Side-chain swaps in a minibinder against a MarR family transcriptional regulator

The target is a MarR family transcriptional regulator from Gammaproteobacteria: MNDIEEVLVALRRVTRASHLQSRYLVKTIGLTLPQIILLQTIQAKGKVTIKQIAHEISLSPATVTTIIDRLEKKNLLIRKRFSQDRRKVHCHLTSDGLSILENTPTLLQKKFTQQFYMLEEWEKSLIISALQRIANMMEKQPD

The starting minibinder is: NDSDYSLDDIDPYQRQNFKMLVIILQLEKEVKGDYTLESAVKQMRKDGYDDQSISWFKQVYAQ

Co-folded model of the target and the binder:
């Protein structure tokens, strides 16, 4: 297998790992990955607007609104208007929303993070640089 | 809608992940000289993707 094939196979393995994590979360918790990431973002940042959430999770505000609507129907978050500007809305987790996050298995993500954190600094730099370089090469393909 | 809790709908992150997979499989097939959707699906089955995941992939591929 030549060098370009080795790179492509490695990238395919990464996408498969991401896919399997998503399937596992839906199966075990009943939420999709963007639903879980959105709840985690609210937990980490506190009072956030839809625009701020969209920026943090790299989704359009319209998509974020759809996700928020569904989570609100599940009583996992609520929307509140700012007292100073009732046109502005921010999201708060309910106790059920917090409970879901406590029960969310992040074993794949946590194991990866722990392993990466334990690497030598030169090896971290090598991996980051390689991934940034690959991303630049792939981003030059027009939509 | 309630079917969104089944595995029938693609969420936006899985959609992005399948877009990446389409590109990767197309590049692999171009290197090997094999450009068909059939060959891409064959590789996905070899990698252990289930039928629903392959259906989602085909939906993204068609776009």
């Amino acid at each position: 297998m030549n060098d370009i094939e080795e790179v492509l196979v490695a990238l395919r393995r990464v996408t498969r790992a991401s896919h399997l994590q998503s399937r596992y979360l839906v199966k075990t918790i009943g939420l999709t990955l963007p639903q879980i990431i959105l709840l985690q973002t609210i937990q980490a940042k506190g009072k956030v607007t839809i625009k701020q959430i969209a920026h943090e999770i790299s989704l359009s505000p319209a998509t974020v609104t759809t996700i928020i609507d569904r989570l609100e129907k599940k009583n996992l978050l609520i929307r509140k208007r700012f007292s100073q500007d009732r046109r502005k809305v921010h999201c708060h987790l309910t106790s059920d929303g917090l409970s879901i996050l406590e029960n969310t298995p992040t074993l794949l993500q946590k194991k990866f993070t722990q392993q990466f954190y334990m690497l030598e600094e030169w090896e971290k730099s090598l991996i980051i640089s390689a991934l940034q370089r690959i991303a630049n090469m792939m981003e030059k393909q027009p939509d | 809608n309630d079917s969104d809790y089944s595995l029938d709908d693609i969420d936006p992150y899985q959609r992005q992940n399948f877009k990446m997979l389409v590109i990767i499989l197309q590049l692999e097939k171009e290197v090997k000289g094999d450009y068909t959707l059939e060959s891409a699906v064959k590789q996905m089955r070899k990698d252990g993707y289930d039928d629903q995941s392959i259906s989602w992939f085909k939906q993204v591929y068609a776009q």

All structures and binding outcomes here are computed predictions, and none comes from an experiment.

The first mutant, Asp4Asn + Pro12Asp, is predicted to diminish binding relative to the starting design, which remains the parent sequence, the best so far. The binder's Asp4 forms a salt bridge with target Arg70, and Pro12 rests against target Pro34, Leu59 and Thr63. The mutant cannot be placed reliably, and either the lost charge or the lost ring could be responsible.

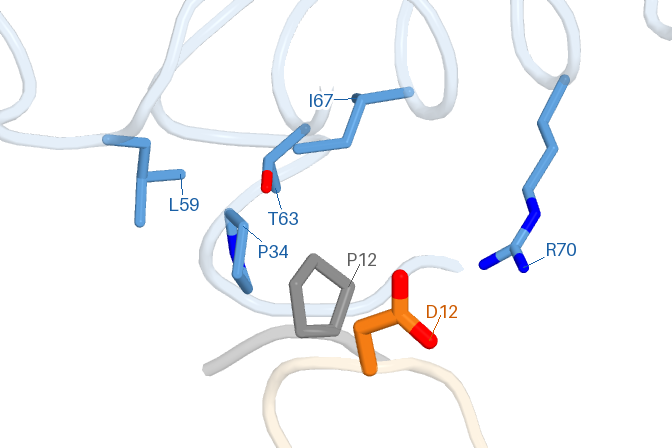
Pro12Asp near target Pro34, Leu59 and Thr63, with the old side chain gray, the new one orange and target residues blue. In every panel, a dashed line is a polar contact in that particular model; some don't hold up in repeat predictions, and the text doesn't count them.

Leu7Asp + Glu28Lys comes out far behind in the prediction. In the parent sequence, Leu7 touches target Val26, while Glu28 in helix 1 lies against target Leu8 and pairs with Arg12. The mutant's position is uncertain, but acid beside valine and lysine beside arginine are both plausible liabilities.

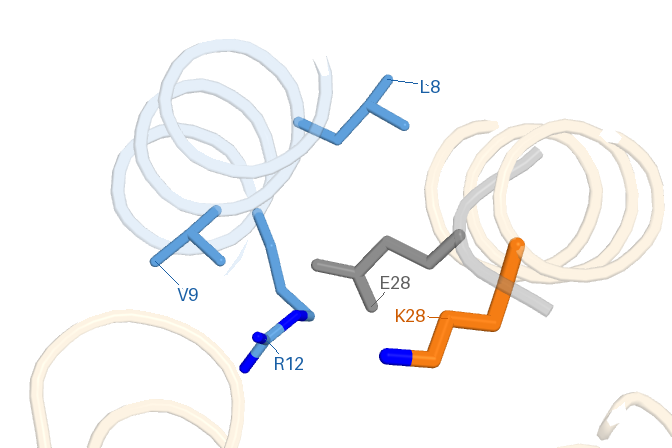
Glu28Lys, overlaid on the parent's pose, with target Leu8, Val9 and Arg12.

With Gln52Asn, predicted affinity is lower. Gln52, in binder helix 3, hydrogen-bonds to target Arg23. Asparagine carries the same amide on a shorter arm and may fall short, though there is no dependable structure to confirm this.

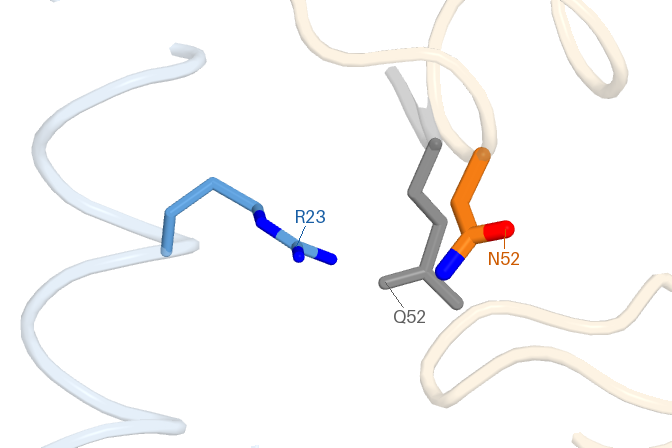
Gln52Asn beside target Arg23.

Pro12Leu is less likely to bind, by the model. Proline, at the start of helix 1, fits against target Pro34, Leu59 and Thr63, whereas leucine only grazes Thr63. The compact ring seems to matter more here than hydrophobicity alone.

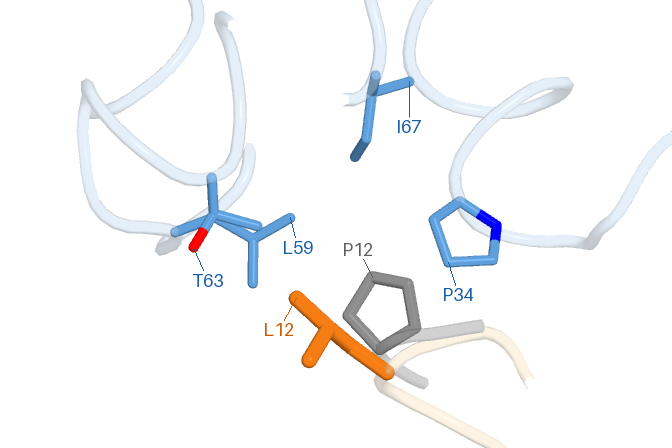
Pro12Leu with target Pro34, Leu59, Thr63 and Ile67.

Tyr5Asp + Ser53Thr is predicted to destabilize the complex severely. The binder's loop residue Tyr5 only brushes target Arg70, while Ser53 hydrogen-bonds to target His19. Threonine keeps the hydroxyl but adds a methyl that might crowd this bond. Without a clear binding mode, neither swap can be singled out.

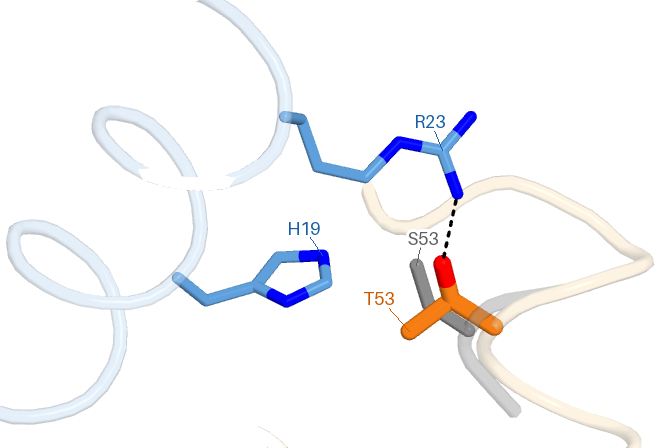
Ser53Thr with target His19 and Arg23.

Tyr5Asp + Tyr13Phe comes out behind in the prediction. Binder Tyr13 nestles among target Leu33, Pro34 and Leu59 and hydrogen-bonds to the backbone of Ile57. Phenylalanine lacks the hydroxyl, which probably costs that bond, but the mutant's placement is unresolved and Tyr5Asp may contribute.

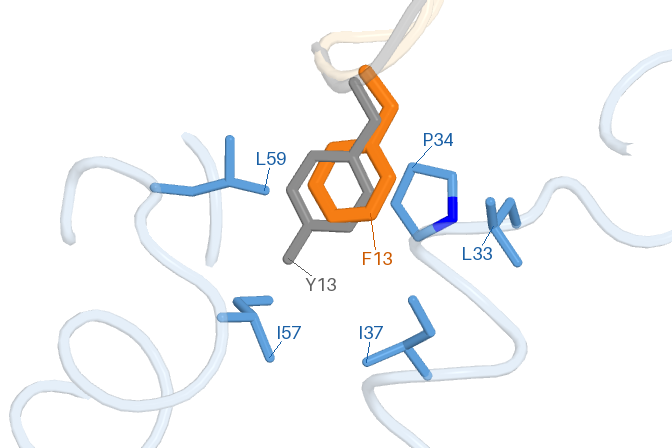
Tyr13Phe among target Leu33, Pro34, Ile57 and Leu59.

Leu27Met is predicted to boost binding greatly and becomes the parent sequence. Both side chains reach from helix 1 to target Leu8, so the contacts alone do not explain the gain. Methionine is longer, unbranched and more flexible, and may settle more comfortably onto this nonpolar surface.

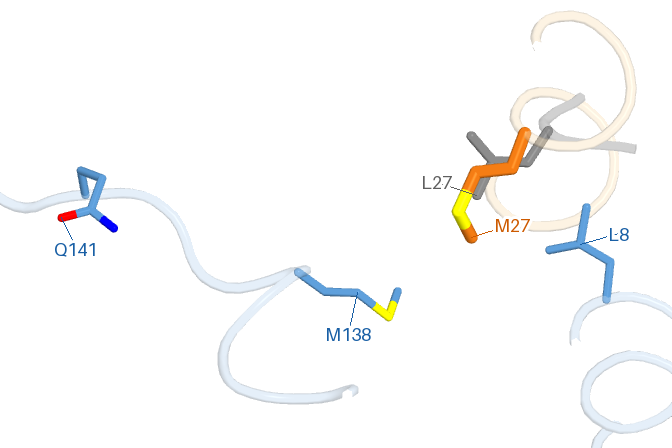
Leu27Met with target Leu8, Met138 and Gln141.

Asp11Arg has much lower predicted affinity than the new parent sequence. Asp11 sits in the loop just before helix 1, against target Thr32 and Pro34, and the model finds no convincing arrangement with arginine there. The site may lack room for a long side chain. Aspartate also commonly stabilizes the start of a helix, where positive charge is unfavorable.

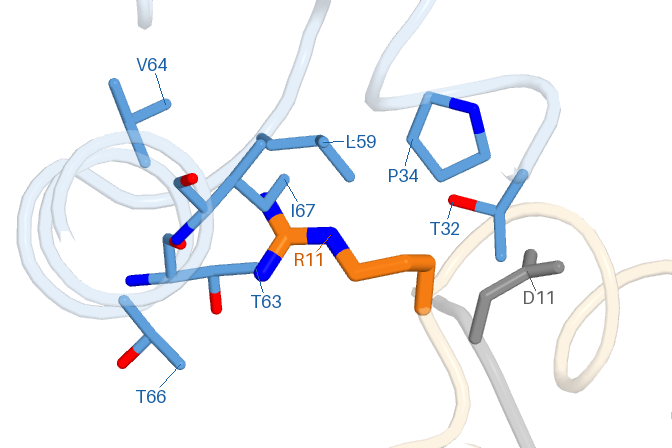
Asp11Arg, overlaid on the parent's pose, near target Thr32, Pro34, Leu59 and Thr63.

Asp11Arg + Leu25Tyr is far less likely to bind, by the model. Binder Leu25 makes only glancing contact with target Arg12, and where the tyrosine would lie is unclear. Asp11Arg alone produces a large predicted loss, so this mutant says little about aromatic rings at position 25.

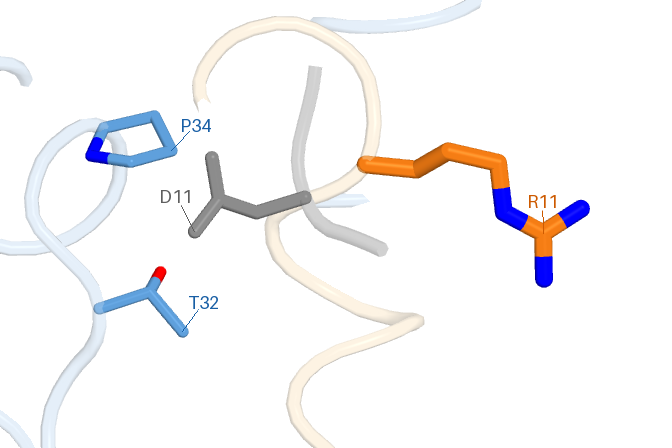
Asp11Arg, overlaid on the parent's pose, beside target Thr32 and Pro34.

For Ile24Trp + Asp47Tyr, predicted binding is sharply diminished. Binder Ile24 fits among target Leu8, Leu11 and Arg12. Asp47, in helix 2, forms a salt bridge with that arginine and a backbone hydrogen bond to target Arg16. No trustworthy complex emerges, but tryptophan may overfill its site, and tyrosine cannot supply the negative charge.

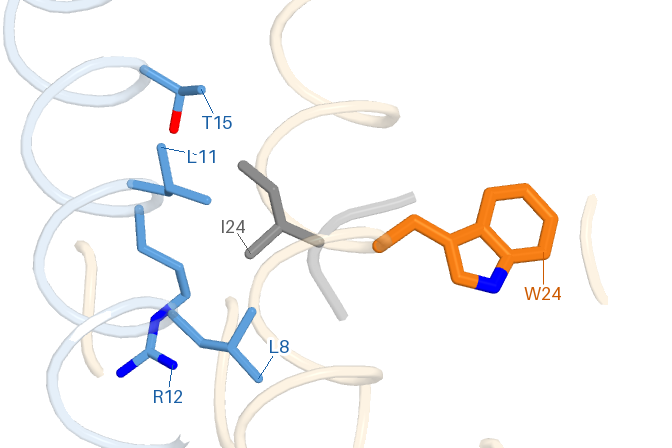
Ile24Trp, overlaid on the parent's pose, with target Leu8, Leu11, Arg12 and Thr15.

Gln14Glu + Ile24Leu falls far behind in the prediction. Gln14, in binder helix 1, lies against target Ser22, and a charge there may be costly to shield from water. The other swap reshapes the side chain facing target Leu8, Leu11 and Arg12. How the mutant would dock is uncertain.

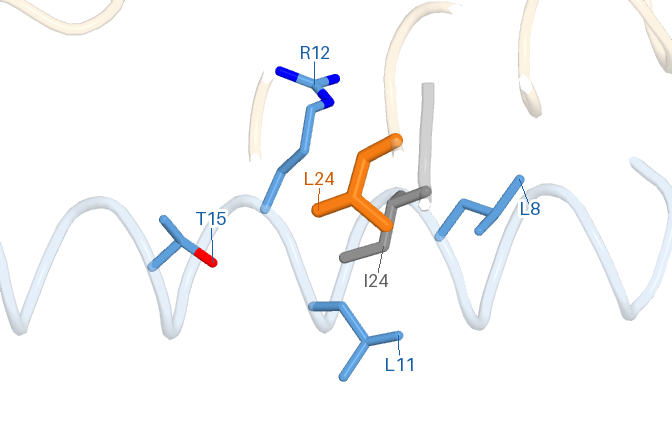
Ile24Leu with target Leu8, Leu11, Arg12 and Thr15.

Ile24Leu alone is predicted to destabilize the complex. Leucine keeps target Leu11 and Arg12 but loses Leu8, and binder Met20 slips off target Thr15. New packing of binder Lys32 on target Glu5 and binder Ser53 on target His19 apparently does not compensate. Isoleucine's branching seems the better fit, and the larger drop in the preceding mutant suggests that Gln14Glu adds its own penalty.

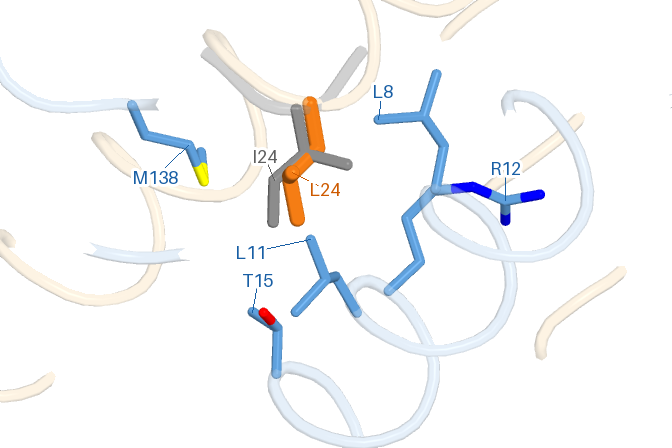
Ile24Leu with target Leu8, Leu11, Arg12, Thr15 and Met138.

Met20Phe + Leu25Phe comes out ahead in the prediction, and both swaps join Met27 in the parent sequence. Phe20 keeps methionine's contacts with target Thr15 and Met138, while Phe25 lies against target Arg12, which leucine hardly reaches. Flat rings can pack well against both methionine and arginine, so either helix 1 swap, or both, may supply the gain. Binder Val31 meanwhile loses touch with target Glu5.

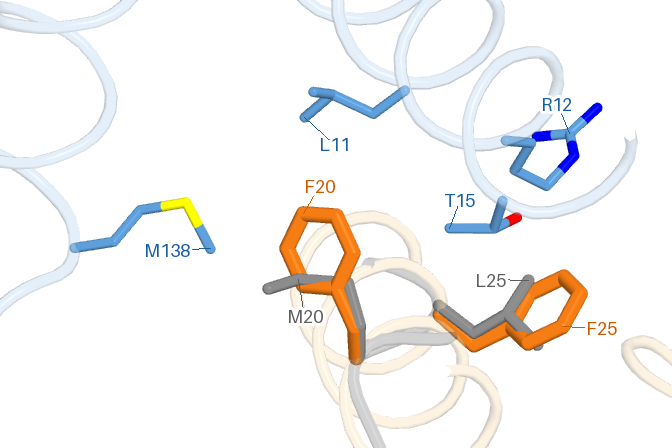
Met20Phe + Leu25Phe with target Leu11, Arg12, Thr15 and Met138.

Predicted affinity is much lower with Tyr13Leu. In this parent sequence, tyrosine contacts target Leu33, Pro34, Ile37 and Leu59 and bonds to the Ile57 backbone. Leucine merely skims target Ser18, Ser22 and Leu33, and appears too short to fill the pocket, with no hydroxyl to anchor it. Binder Phe20 also loses target Thr15, although binder Val31 regains target Glu5.

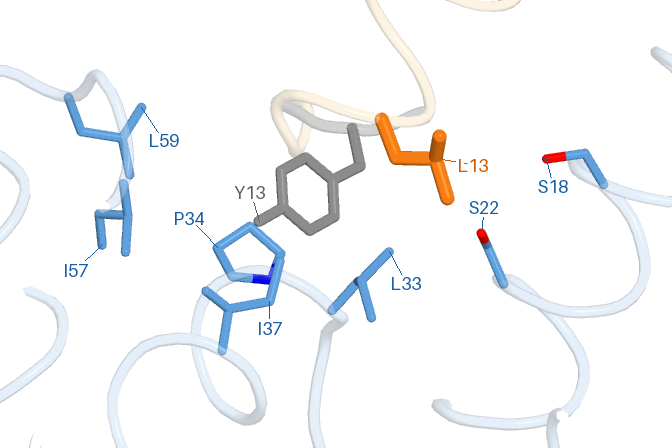
Tyr13Leu among target Ser18, Ser22, Leu33, Pro34, Ile37, Ile57 and Leu59.

Phe20Leu + Ser53Asp is predicted to diminish binding greatly. Asp53 keeps the hydrogen bond to target His19, packs against it and adds a salt bridge to target Arg23, but Leu20 scarcely reaches target Thr15 and Met138. The weaker packing may outweigh the new ion pair, or the aspartate may itself be costly to bury.

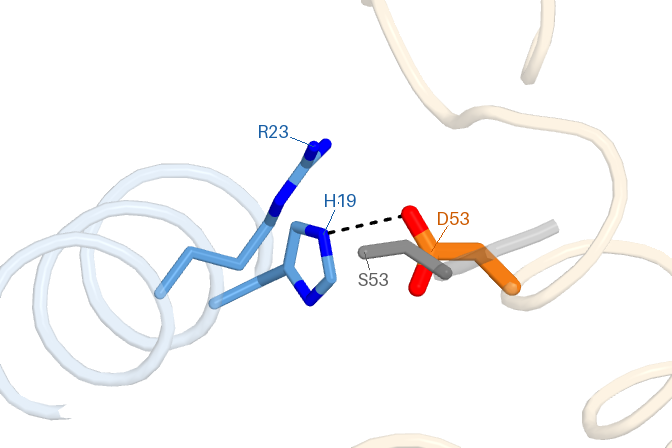
Ser53Asp with target His19 and Arg23.

By the model, Asp11Phe + Phe20Tyr is much less likely to bind. Phe11 has no lasting contact to replace those with target Thr32 and Pro34, and Tyr20 trades packing on target Thr15 and Met138 for a hydrogen bond to Glu139. The binder shifts: its Ile10 meets target Val26 and Thr32, and its Asn17 bonds to target Ser18, but its Pro12 leaves target Pro34, Leu59 and Thr63. Either swap could drive the move, and the new contacts seem a poor exchange.

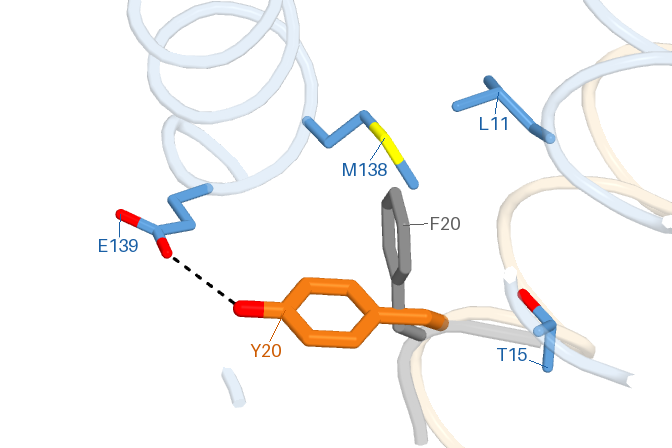
Phe20Tyr with target Leu11, Thr15, Met138 and Glu139.

Tyr5Lys + Asp47Gln gives lower predicted affinity. Tyr5 lightly touches target Val26 and Gly30 in this parent sequence, whereas lysine finds no consistent partner. Gln47 keeps the backbone hydrogen bond to target Arg16 and packs against it, but gives up the salt bridge to target Arg12. Binder Phe25 also leaves that arginine, while binder Glu28 packs onto it and Val31 meets target Glu5. The missing salt bridge is a likely cause, though it is not tested alone.

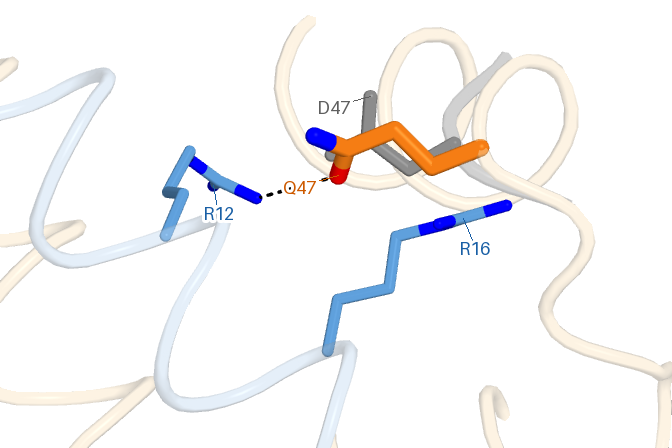
Asp47Gln with target Arg12 and Arg16.

The best design overall carries Met20Phe + Leu25Phe + Leu27Met. It comes out far ahead of the start in the prediction, with a confidently modelled interface. Its sequence is: NDSDYSLDDIDPYQRQNFKFLVIIFQMEKEVKGDYTLESAVKQMRKDGYDDQSISWFKQVYAQ

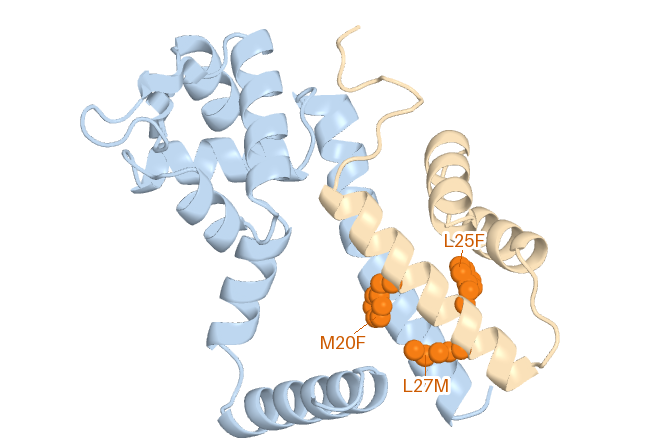
The final complex, with the target pale blue, the binder pale orange and the side chains of Met20Phe + Leu25Phe + Leu27Met as orange spheres.

The predictions favor a binder whose helix 1 presents closely fitted nonpolar side chains. At one end, they prefer small Asp11 against target Thr32 and Pro34, compact Pro12 against target Pro34, Leu59 and Thr63, and Tyr13 filling the neighboring pocket while bonding to the target's Ile57 backbone. Further along, they prefer branched Ile24 by target Leu11 and Arg12, flexible Met27 by target Leu8 and Met138, and the aromatic pair of Phe20 on target Thr15 and Met138 and Phe25 on target Arg12.

Around this core, the favored design meets target Arg12 with acidic Glu28 and Asp47, and target His19 with neutral, polar Gln14 and Ser53, although these positions change only in double mutants. The predictions argue against bulky residues at binder position 11, leucine in place of Pro12, Tyr13 or Ile24, and probably the removal of acids near target Arg12. New polar contacts do not rescue predicted binding in the mutants that also lose close packing.